# A nanobody meets a DUF5655 protein

The surface at the center of our story was mostly helical, with a cluster of isoleucines, two short stretches of strand and an acidic loop. It belonged to a DUF5655 domain-containing protein from Methanosphaera, and a 112-residue nanobody covered it with its CDR2 and CDR3 loops and part of its framework.

The target sequence: MTYGDKSIVEIIGDDEYPLCEMFNKLISRIDSKTSNVVKQINDDEIIYSNRNMEFAKIIPEEDHVKVIVEVPYDRIIDLSGRCSVEKFAGYNETDLVSFNITNQMDMQYAVSMYDQAYTYVKRLKL

The starting nanobody: EVQLVESGGGLVQAGGSLRLSCVASGITSGNNALAWYRQPPGNERDWVATIASTYTTYADSVKGRFTVSRDNAKNTLYLQMNSLEPEDTATYYCWDFVENIWGQGTLVTVSS

The predicted pose of the binder on its target:
């Protein structure tokens, strides 16, 4: 559920969204780090995929920006330890790893988790 | 092919004003989320302002001094920059949020 039940495109410019600056910066950082990534924007999610395998989602919610990455959790570095992990719920037996960010110091954590999921998915042999 | 081309940068004294333009060319998807970013020398790109549908929003550091607007007939995004400070010195880029396309940038230098 997005902020105010608004679409992603509405939220990115909405000055009443308290996390709008963080959300803008997060997406531009993620988008600058990728090649061979398809970005899809639905009404309520930004979805990143490589070779038709979804590996990350970003959802601007009321009190946080939710990030979901698809990666084997035992193969990554998670320094904060605050993820919710759903084992084998992703594509190719990856885990669904979710966490919320609320401030700009959290952005580096989100980018790190995105990078690790992308590094994993781009190396898969199909 | 969609391209974004920025212009209007230059040298200006502190307290002065500049108006930047970003012209979109090529086939557009009909989306309407465009942003201004700036990259100060030796630093990362930093968000300035976004215009999306009926909404506009600004970074706190530029509120009250900068105004973003668009002219849909010309496919042009504008950034009006007033009361410029040396800290506003940067290369300014426009960015299409949906297509993930950047322009090549236009340099703004604010001298004290």
């Amino acid at each position: 559920m997005t902020y105010g039940d608004k679409s992603i495109v509405e939220i990115i410019g909405d000055d009443e969204y308290p996390l709008c600056e963080m959300f803008n910066k997060l997406i531009s950082r993620i988008d600058s780090k990728t090649s061979n990534v398809v970005k899809q924007i639905n009404d309520d999610e930004i979805i990143y995929s490589n070779r038709n395998m979804e590996f990350a989602k970003i959802i601007p919610e009321e009190d946080h920006v939710k990030v979901i990455v698809e990666v084997p959790y035992d193969r990554i570095i998670d320094l904060s330890g605050r993820c919710s992990v759903e084992k084998f719920a992703g594509y190719n037996e990856t885990d669904l790893v979710s966490f919320n960010i609320t401030n700009q110091m959290d952005m580096q954590y989100a980018v790190s988790m995105y990078d690790q999921a992308y590094t994993y998915v781009k190396r898969l042999k199909l | 092919e969609v391209q974004l081309v920025e212009s209007g940068g230059g040298l200006v004294q502190a307290g002065g004003s500049l108006r930047l333009s970003c012209v979109a060319s090529g086939i557009t998807s009909g989306n309407n989320a465009l942003a201004w970013y700036r990259q100060p020398p030796g630093n990362e790109r930093d968000w300035v302002a976004t215009i999306a549908s009926t909404y506009t929003t600004y970074a706190d550091s530029v509120k009250g001094r900068f105004t973003v607007s668009r002219d849909n007939a010309k496919n042009t995004l504008y950034l009006q920059m007033n009361s410029l400070e040396p800290e506003d010195t940067a290369t300014y880029y426009c960015w299409d949020f949906v297509e993930n396309i950047w322009g090549q940038g236009t340099l703004v230098t604010v001298s004290s």

Every structure and every change in binding came from computation rather than measurement. Each round altered the parent, meaning the best design so far. Substituted residues always belong to the binder, and numbering runs sequentially along each chain.

## Serine in place of Thr28

For binding to the target, serine in place of Thr28 was predicted to be beneficial, and this variant became the parent. Neither residue made lasting contact from this CDR1 position, and the binder's Glu44 lost its salt bridge to the target's Arg29. The contacts left the gain unexplained.

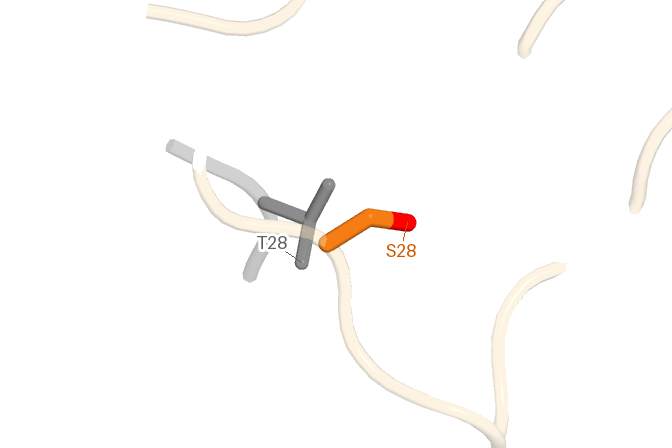
Serine (orange) in place of Thr28 (gray), with no target residue, otherwise blue, near enough to draw. Here and below, any dashes link polar atoms that lie close in one sampled model; the discussion ignores those that don't recur across predictions.

## Aspartate in place of Thr50

Think of aspartate in place of Thr50 as a large downgrade to predicted binding. In CDR2, threonine had rested against the target's Ile12 and Gly13 and hydrogen-bonded to its Asn24. The variant had no reliable binding arrangement, perhaps because burying a charge there cost too much.

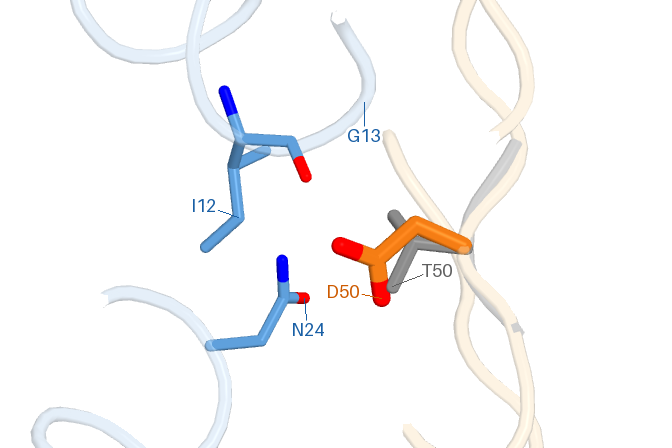
Aspartate in place of Thr50, overlaid on the parent's pose beside target Ile12, Gly13 and Asn24.

## Tryptophan in place of Tyr55

Here's what tryptophan in place of Tyr55 did: it lowered predicted affinity. This CDR2 tyrosine had lain against the target's Glu10, Gly13 and Asp14, whereas tryptophan covered its Asp14, Asp15 and Glu16. The binder's Thr56 also lost its backbone hydrogen bond to target Gly13, suggesting that the larger ring displaced the loop.

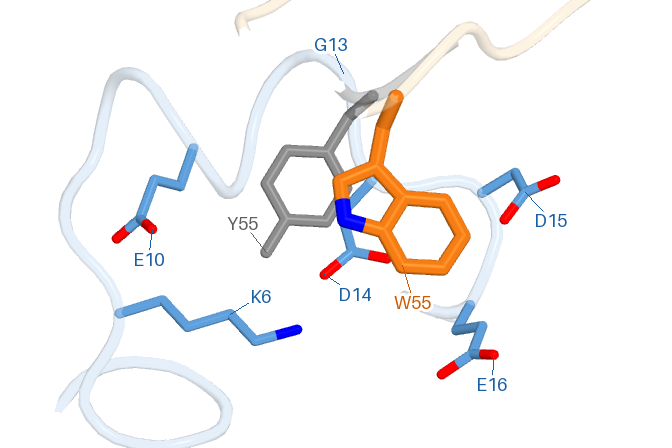
Tryptophan in place of Tyr55, near target Glu10, Gly13, Asp14, Asp15 and Glu16.

## Glutamine in place of Thr50

Benchmarked against the parent, the variant with glutamine in place of Thr50 ranked far lower for predicted binding. It could not be placed with confidence. Glutamine is neutral, so charge alone could not explain this position; the space by the target's Ile12 and Asn24 probably suited threonine's compact shape.

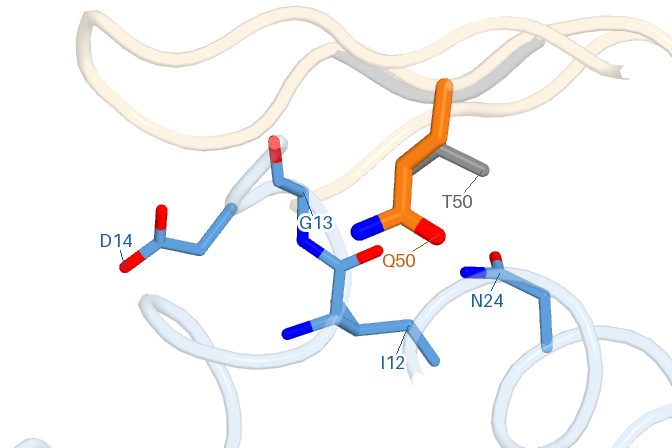
Glutamine in place of Thr50, overlaid on the parent's pose beside target Ile12, Gly13, Asp14 and Asn24.

## Serine in place of Val98

For computed binding, serine in place of Val98 was severely detrimental. This CDR3 valine had leaned on the target's Ile41, and with serine no convincing complex emerged. A small hydroxyl-bearing side chain was presumably a poor partner for that hydrophobic surface.

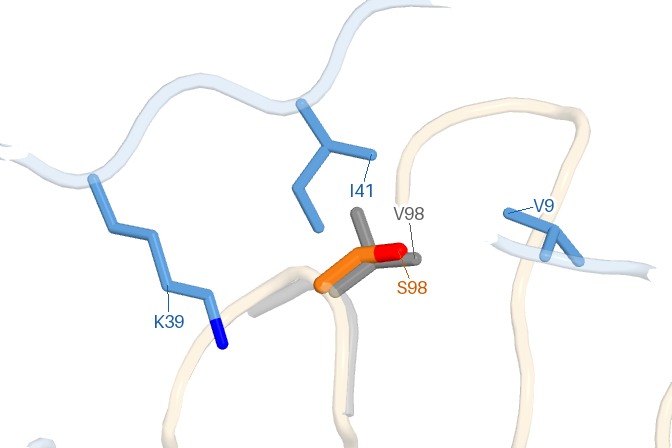
Serine in place of Val98, near target Val9, Lys39 and Ile41.

## Arginine in place of Tyr55

Think of arginine in place of Tyr55 as an upgrade to predicted binding, and one that was carried forward. Where tyrosine had simply rested on the acidic surface, arginine formed salt bridges with the target's Asp14, Asp15 and Glu16. That attraction apparently outweighed repulsion from the target's nearby Lys6.

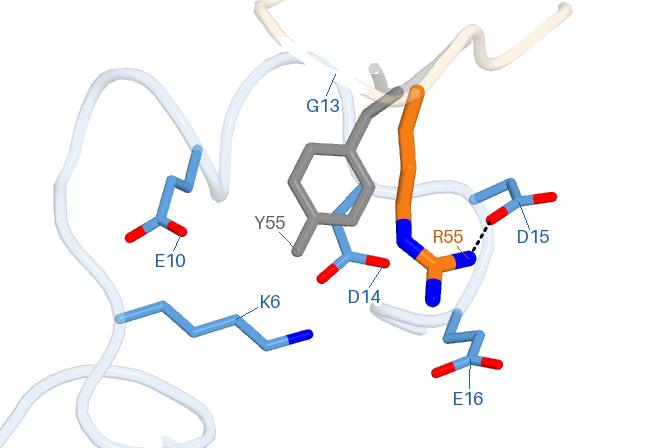
Arginine in place of Tyr55, near target Lys6, Asp14, Asp15 and Glu16.

## Serine in place of Thr57, tyrosine in place of Phe97

Here's what serine in place of Thr57 and tyrosine in place of Phe97 did together: they sharply lowered predicted affinity, leaving no dependable pose. In CDR2, Thr57 had touched the target's Gly13, Asp15 and Cys20. In CDR3, Phe97 had nestled among the target's Ile8, Ile12, Ile27, Ile41 and Ile46. A hydroxyl might be unwelcome in that oily pocket, but this round could not separate the substitutions.

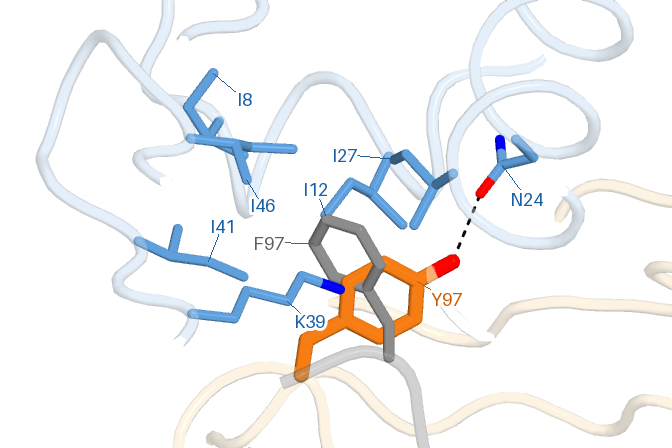
Tyrosine in place of Phe97, among target Ile8, Ile12, Ile27, Ile41 and Ile46.

## Phenylalanine in place of Val98

Set against the parent, the variant with phenylalanine in place of Val98 ranked lower for modelled binding. The ring kept valine's contact with the target's Ile41 and reached its Val9, but the binder's Thr50 lost touch with target Gly13. The added bulk may have disturbed the fit nearby.

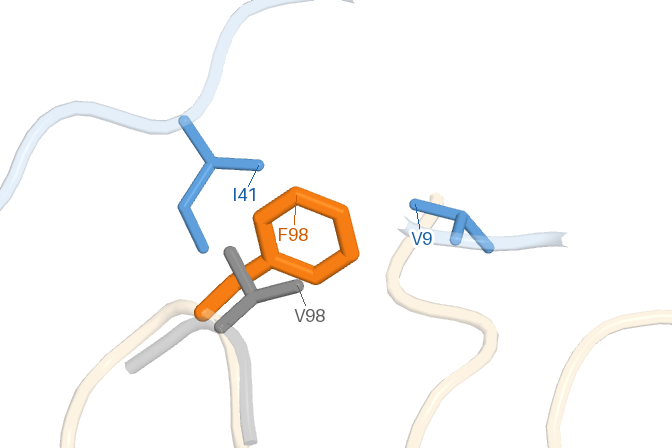
Phenylalanine in place of Val98, near target Val9 and Ile41.

## Histidine in place of Asn100

For binding, histidine in place of Asn100 was predicted to be strongly detrimental. The CDR3 asparagine had sat against the target's Asp31 and hydrogen-bonded to its backbone. The variant's placement was uncertain, and the bulkier ring may have been unable to mimic that amide.

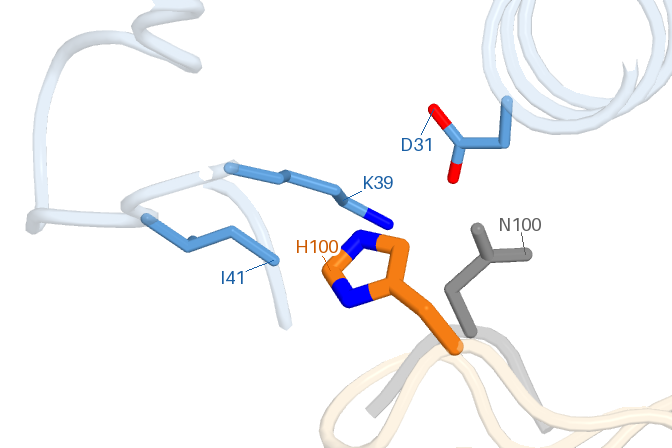
Histidine in place of Asn100, overlaid on the parent's pose beside target Asp31, Lys39 and Ile41.

## Glutamate in place of Thr50

Think of glutamate in place of Thr50 as a steep downgrade to computed binding. No trustworthy pose remained. Glutamate brought both length and charge to threonine's spot by the target's Ile12, Gly13 and Asn24, strengthening the inference that this site was snug and selective.

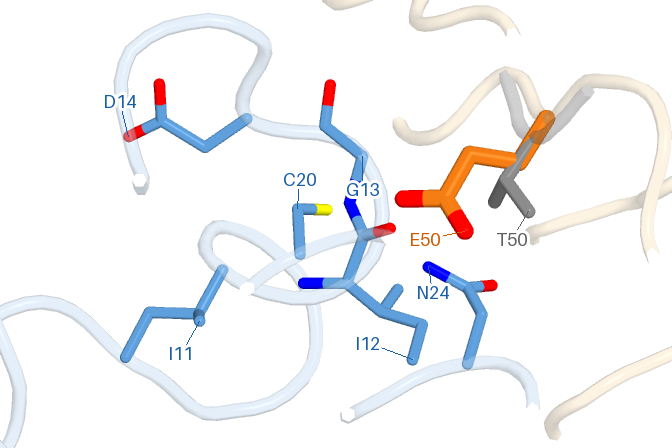
Glutamate in place of Thr50, overlaid on the parent's pose beside target Ile12, Gly13 and Asn24.

## Aspartate in place of Asn100

Here's what aspartate in place of Asn100 did: it reduced expected affinity. Although shaped like asparagine, aspartate lacks a side-chain hydrogen-bond donor. The bond to the backbone of target Asp31 disappeared, and negative charges now faced each other, plausibly explaining the decline. Elsewhere, binder Asp60 gained a backbone hydrogen bond to target Glu21, while binder Trp95 lost contact with target Ser28.

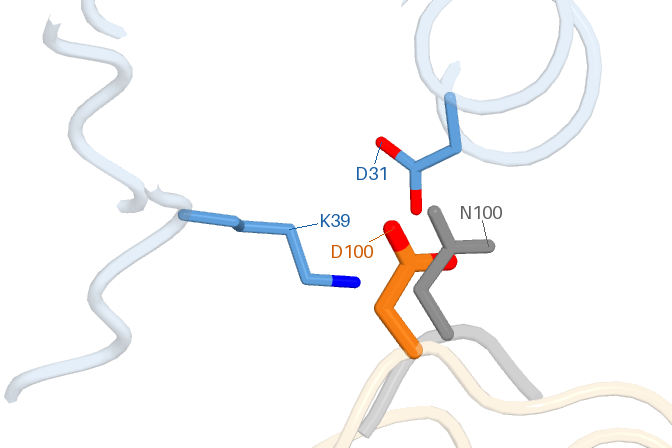
Aspartate in place of Asn100, near target Asp31 and Lys39.

## Serine in place of Asn32 and of Thr57

Compared with the parent, the variant with serine in place of both Asn32 and Thr57 ranked higher for predicted binding, and it became the parent. Position 32, in CDR1, made no persistent contact before or after. Ser57 gave up threonine's contact with the target's Cys20 but gained hydrogen bonds to the backbone of its Ile12 and Gly13.

The binder's Ala52 now met target Val9, and its Arg55 traded salt bridges with target Asp15 and Glu16 for one with Glu10. CDR2 may have settled more comfortably, though neither substitution could take sole credit.

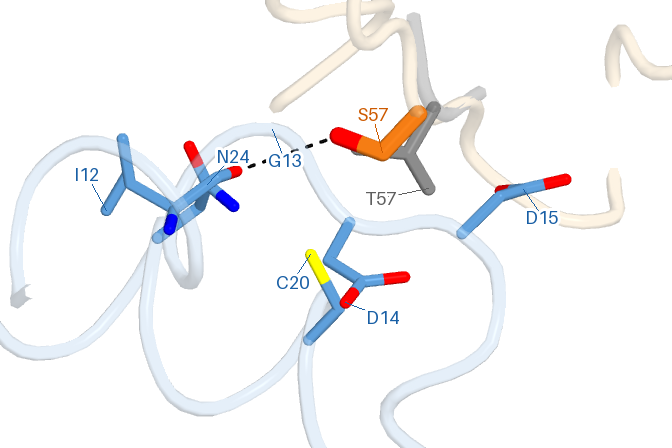
Serine in place of Thr57, near target Ile12, Gly13, Asp15 and Cys20.

## Asparagine in place of Glu99, serine in place of Asn100

For predicted binding, asparagine in place of Glu99 with serine in place of Asn100 was roughly neutral, so the parent stayed. Neither residue at position 99 engaged the target consistently. Ser100 exchanged asparagine's bond to the target backbone for hydrogen bonds to target Asp31 and Lys39, possibly an even trade.

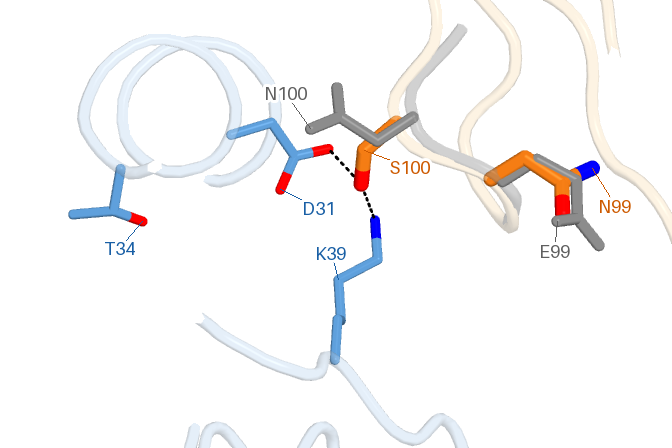
Asparagine in place of Glu99 and serine in place of Asn100, with target Asp31, Thr34 and Lys39.

## Glutamate in place of Thr50, aspartate in place of Asn100

Think of glutamate in place of Thr50 plus aspartate in place of Asn100 as a major downgrade to modelled binding. The residues that had bonded to the target's Asn24 and Asp31 were gone, and no credible pose emerged. Each substitution had already hurt an earlier parent, and pairing them brought no rescue.

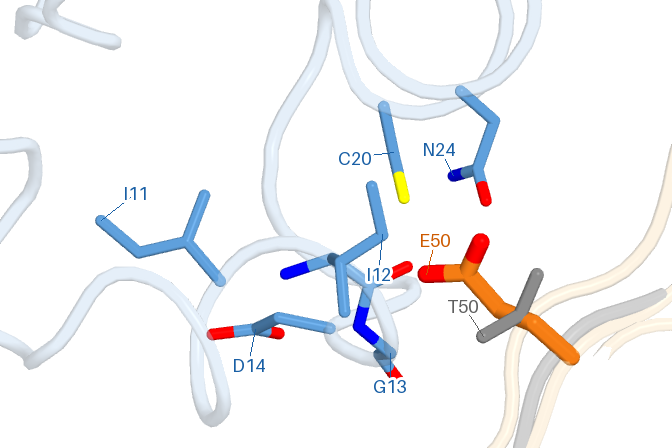
Glutamate in place of Thr50, overlaid on the parent's pose beside target Ile12, Gly13, Cys20 and Asn24.

## Isoleucine in place of Thr56, proline in place of Ala59

Benchmarked against the parent, the variant with isoleucine in place of Thr56 and proline in place of Ala59 ranked lower for computed binding. In CDR2, position 56 kept its backbone bond to target Gly13, and position 59 still only grazed target Glu21. The binder's Arg55 lost its salt bridge to target Glu10, which may have contributed, but the contacts did not single out either substitution.

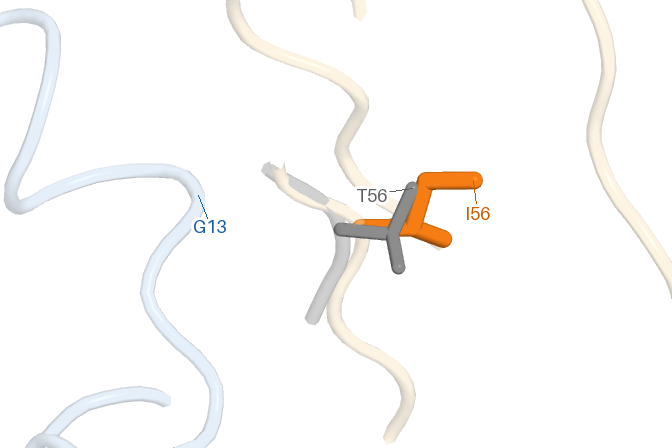
Isoleucine in place of Thr56, near target Gly13.

## Alanine in place of Ser57, leucine in place of Phe97

Here's what alanine in place of Ser57 and leucine in place of Phe97 did: they greatly lowered predicted affinity. Alanine lost serine's hydrogen bonds to target Ile12 and Gly13. Leucine kept a backbone bond to target Lys39, but within the isoleucine pocket it reached only Ile12. The salt bridge between binder Arg55 and target Glu10 also broke. Both the emptier pocket and the missing polar bonds could have mattered.

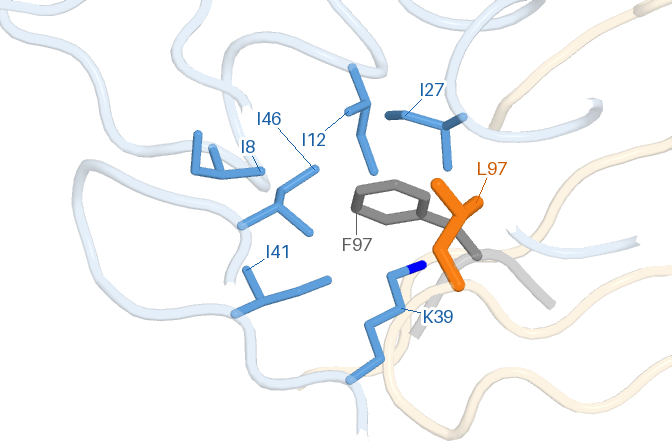
Leucine in place of Phe97, among target Ile8, Ile12, Ile27, Ile41 and Ile46.

## The resulting design and what this target wants

The best design came from round twelve. It carried serine in place of Thr28, Asn32 and Thr57, and arginine in place of Tyr55, and it ranked far above the start for predicted binding.

Its sequence: EVQLVESGGGLVQAGGSLRLSCVASGISSGNSALAWYRQPPGNERDWVATIASTRTSYADSVKGRFTVSRDNAKNTLYLQMNSLEPEDTATYYCWDFVENIWGQGTLVTVSS

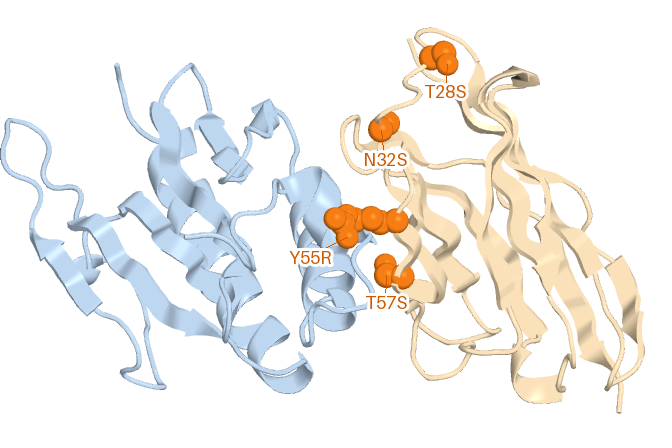
The final complex, with the target pale blue, the binder pale orange and the substituted side chains as orange spheres.

So what did the predictions favor? In CDR2, they favored compact Thr50 beside the target's Ile12 and Asn24, and positive Arg55 facing its acidic patch. Small, polar Ser57 bonded to the target backbone, though its gain came jointly with binder Ser32.

In CDR3, they favored aromatic, nonpolar Phe97 in the isoleucine pocket, modestly sized hydrophobic Val98 against target Ile41, and a small, neutral hydrogen-bond donor at position 100. The binder's Tyr37, Trp47 and Trp95 lay along the target helix spanning Glu21 to Asp31, and its Asp46 paired with target Lys25, but these positions went untested.

The predictions argued against acidic or longer side chains at binder position 50, tryptophan at 55, serine or phenylalanine at 98, and histidine or aspartate at 100. Replacing the binder's Phe97 also looked risky, although it was only ever changed alongside position 57.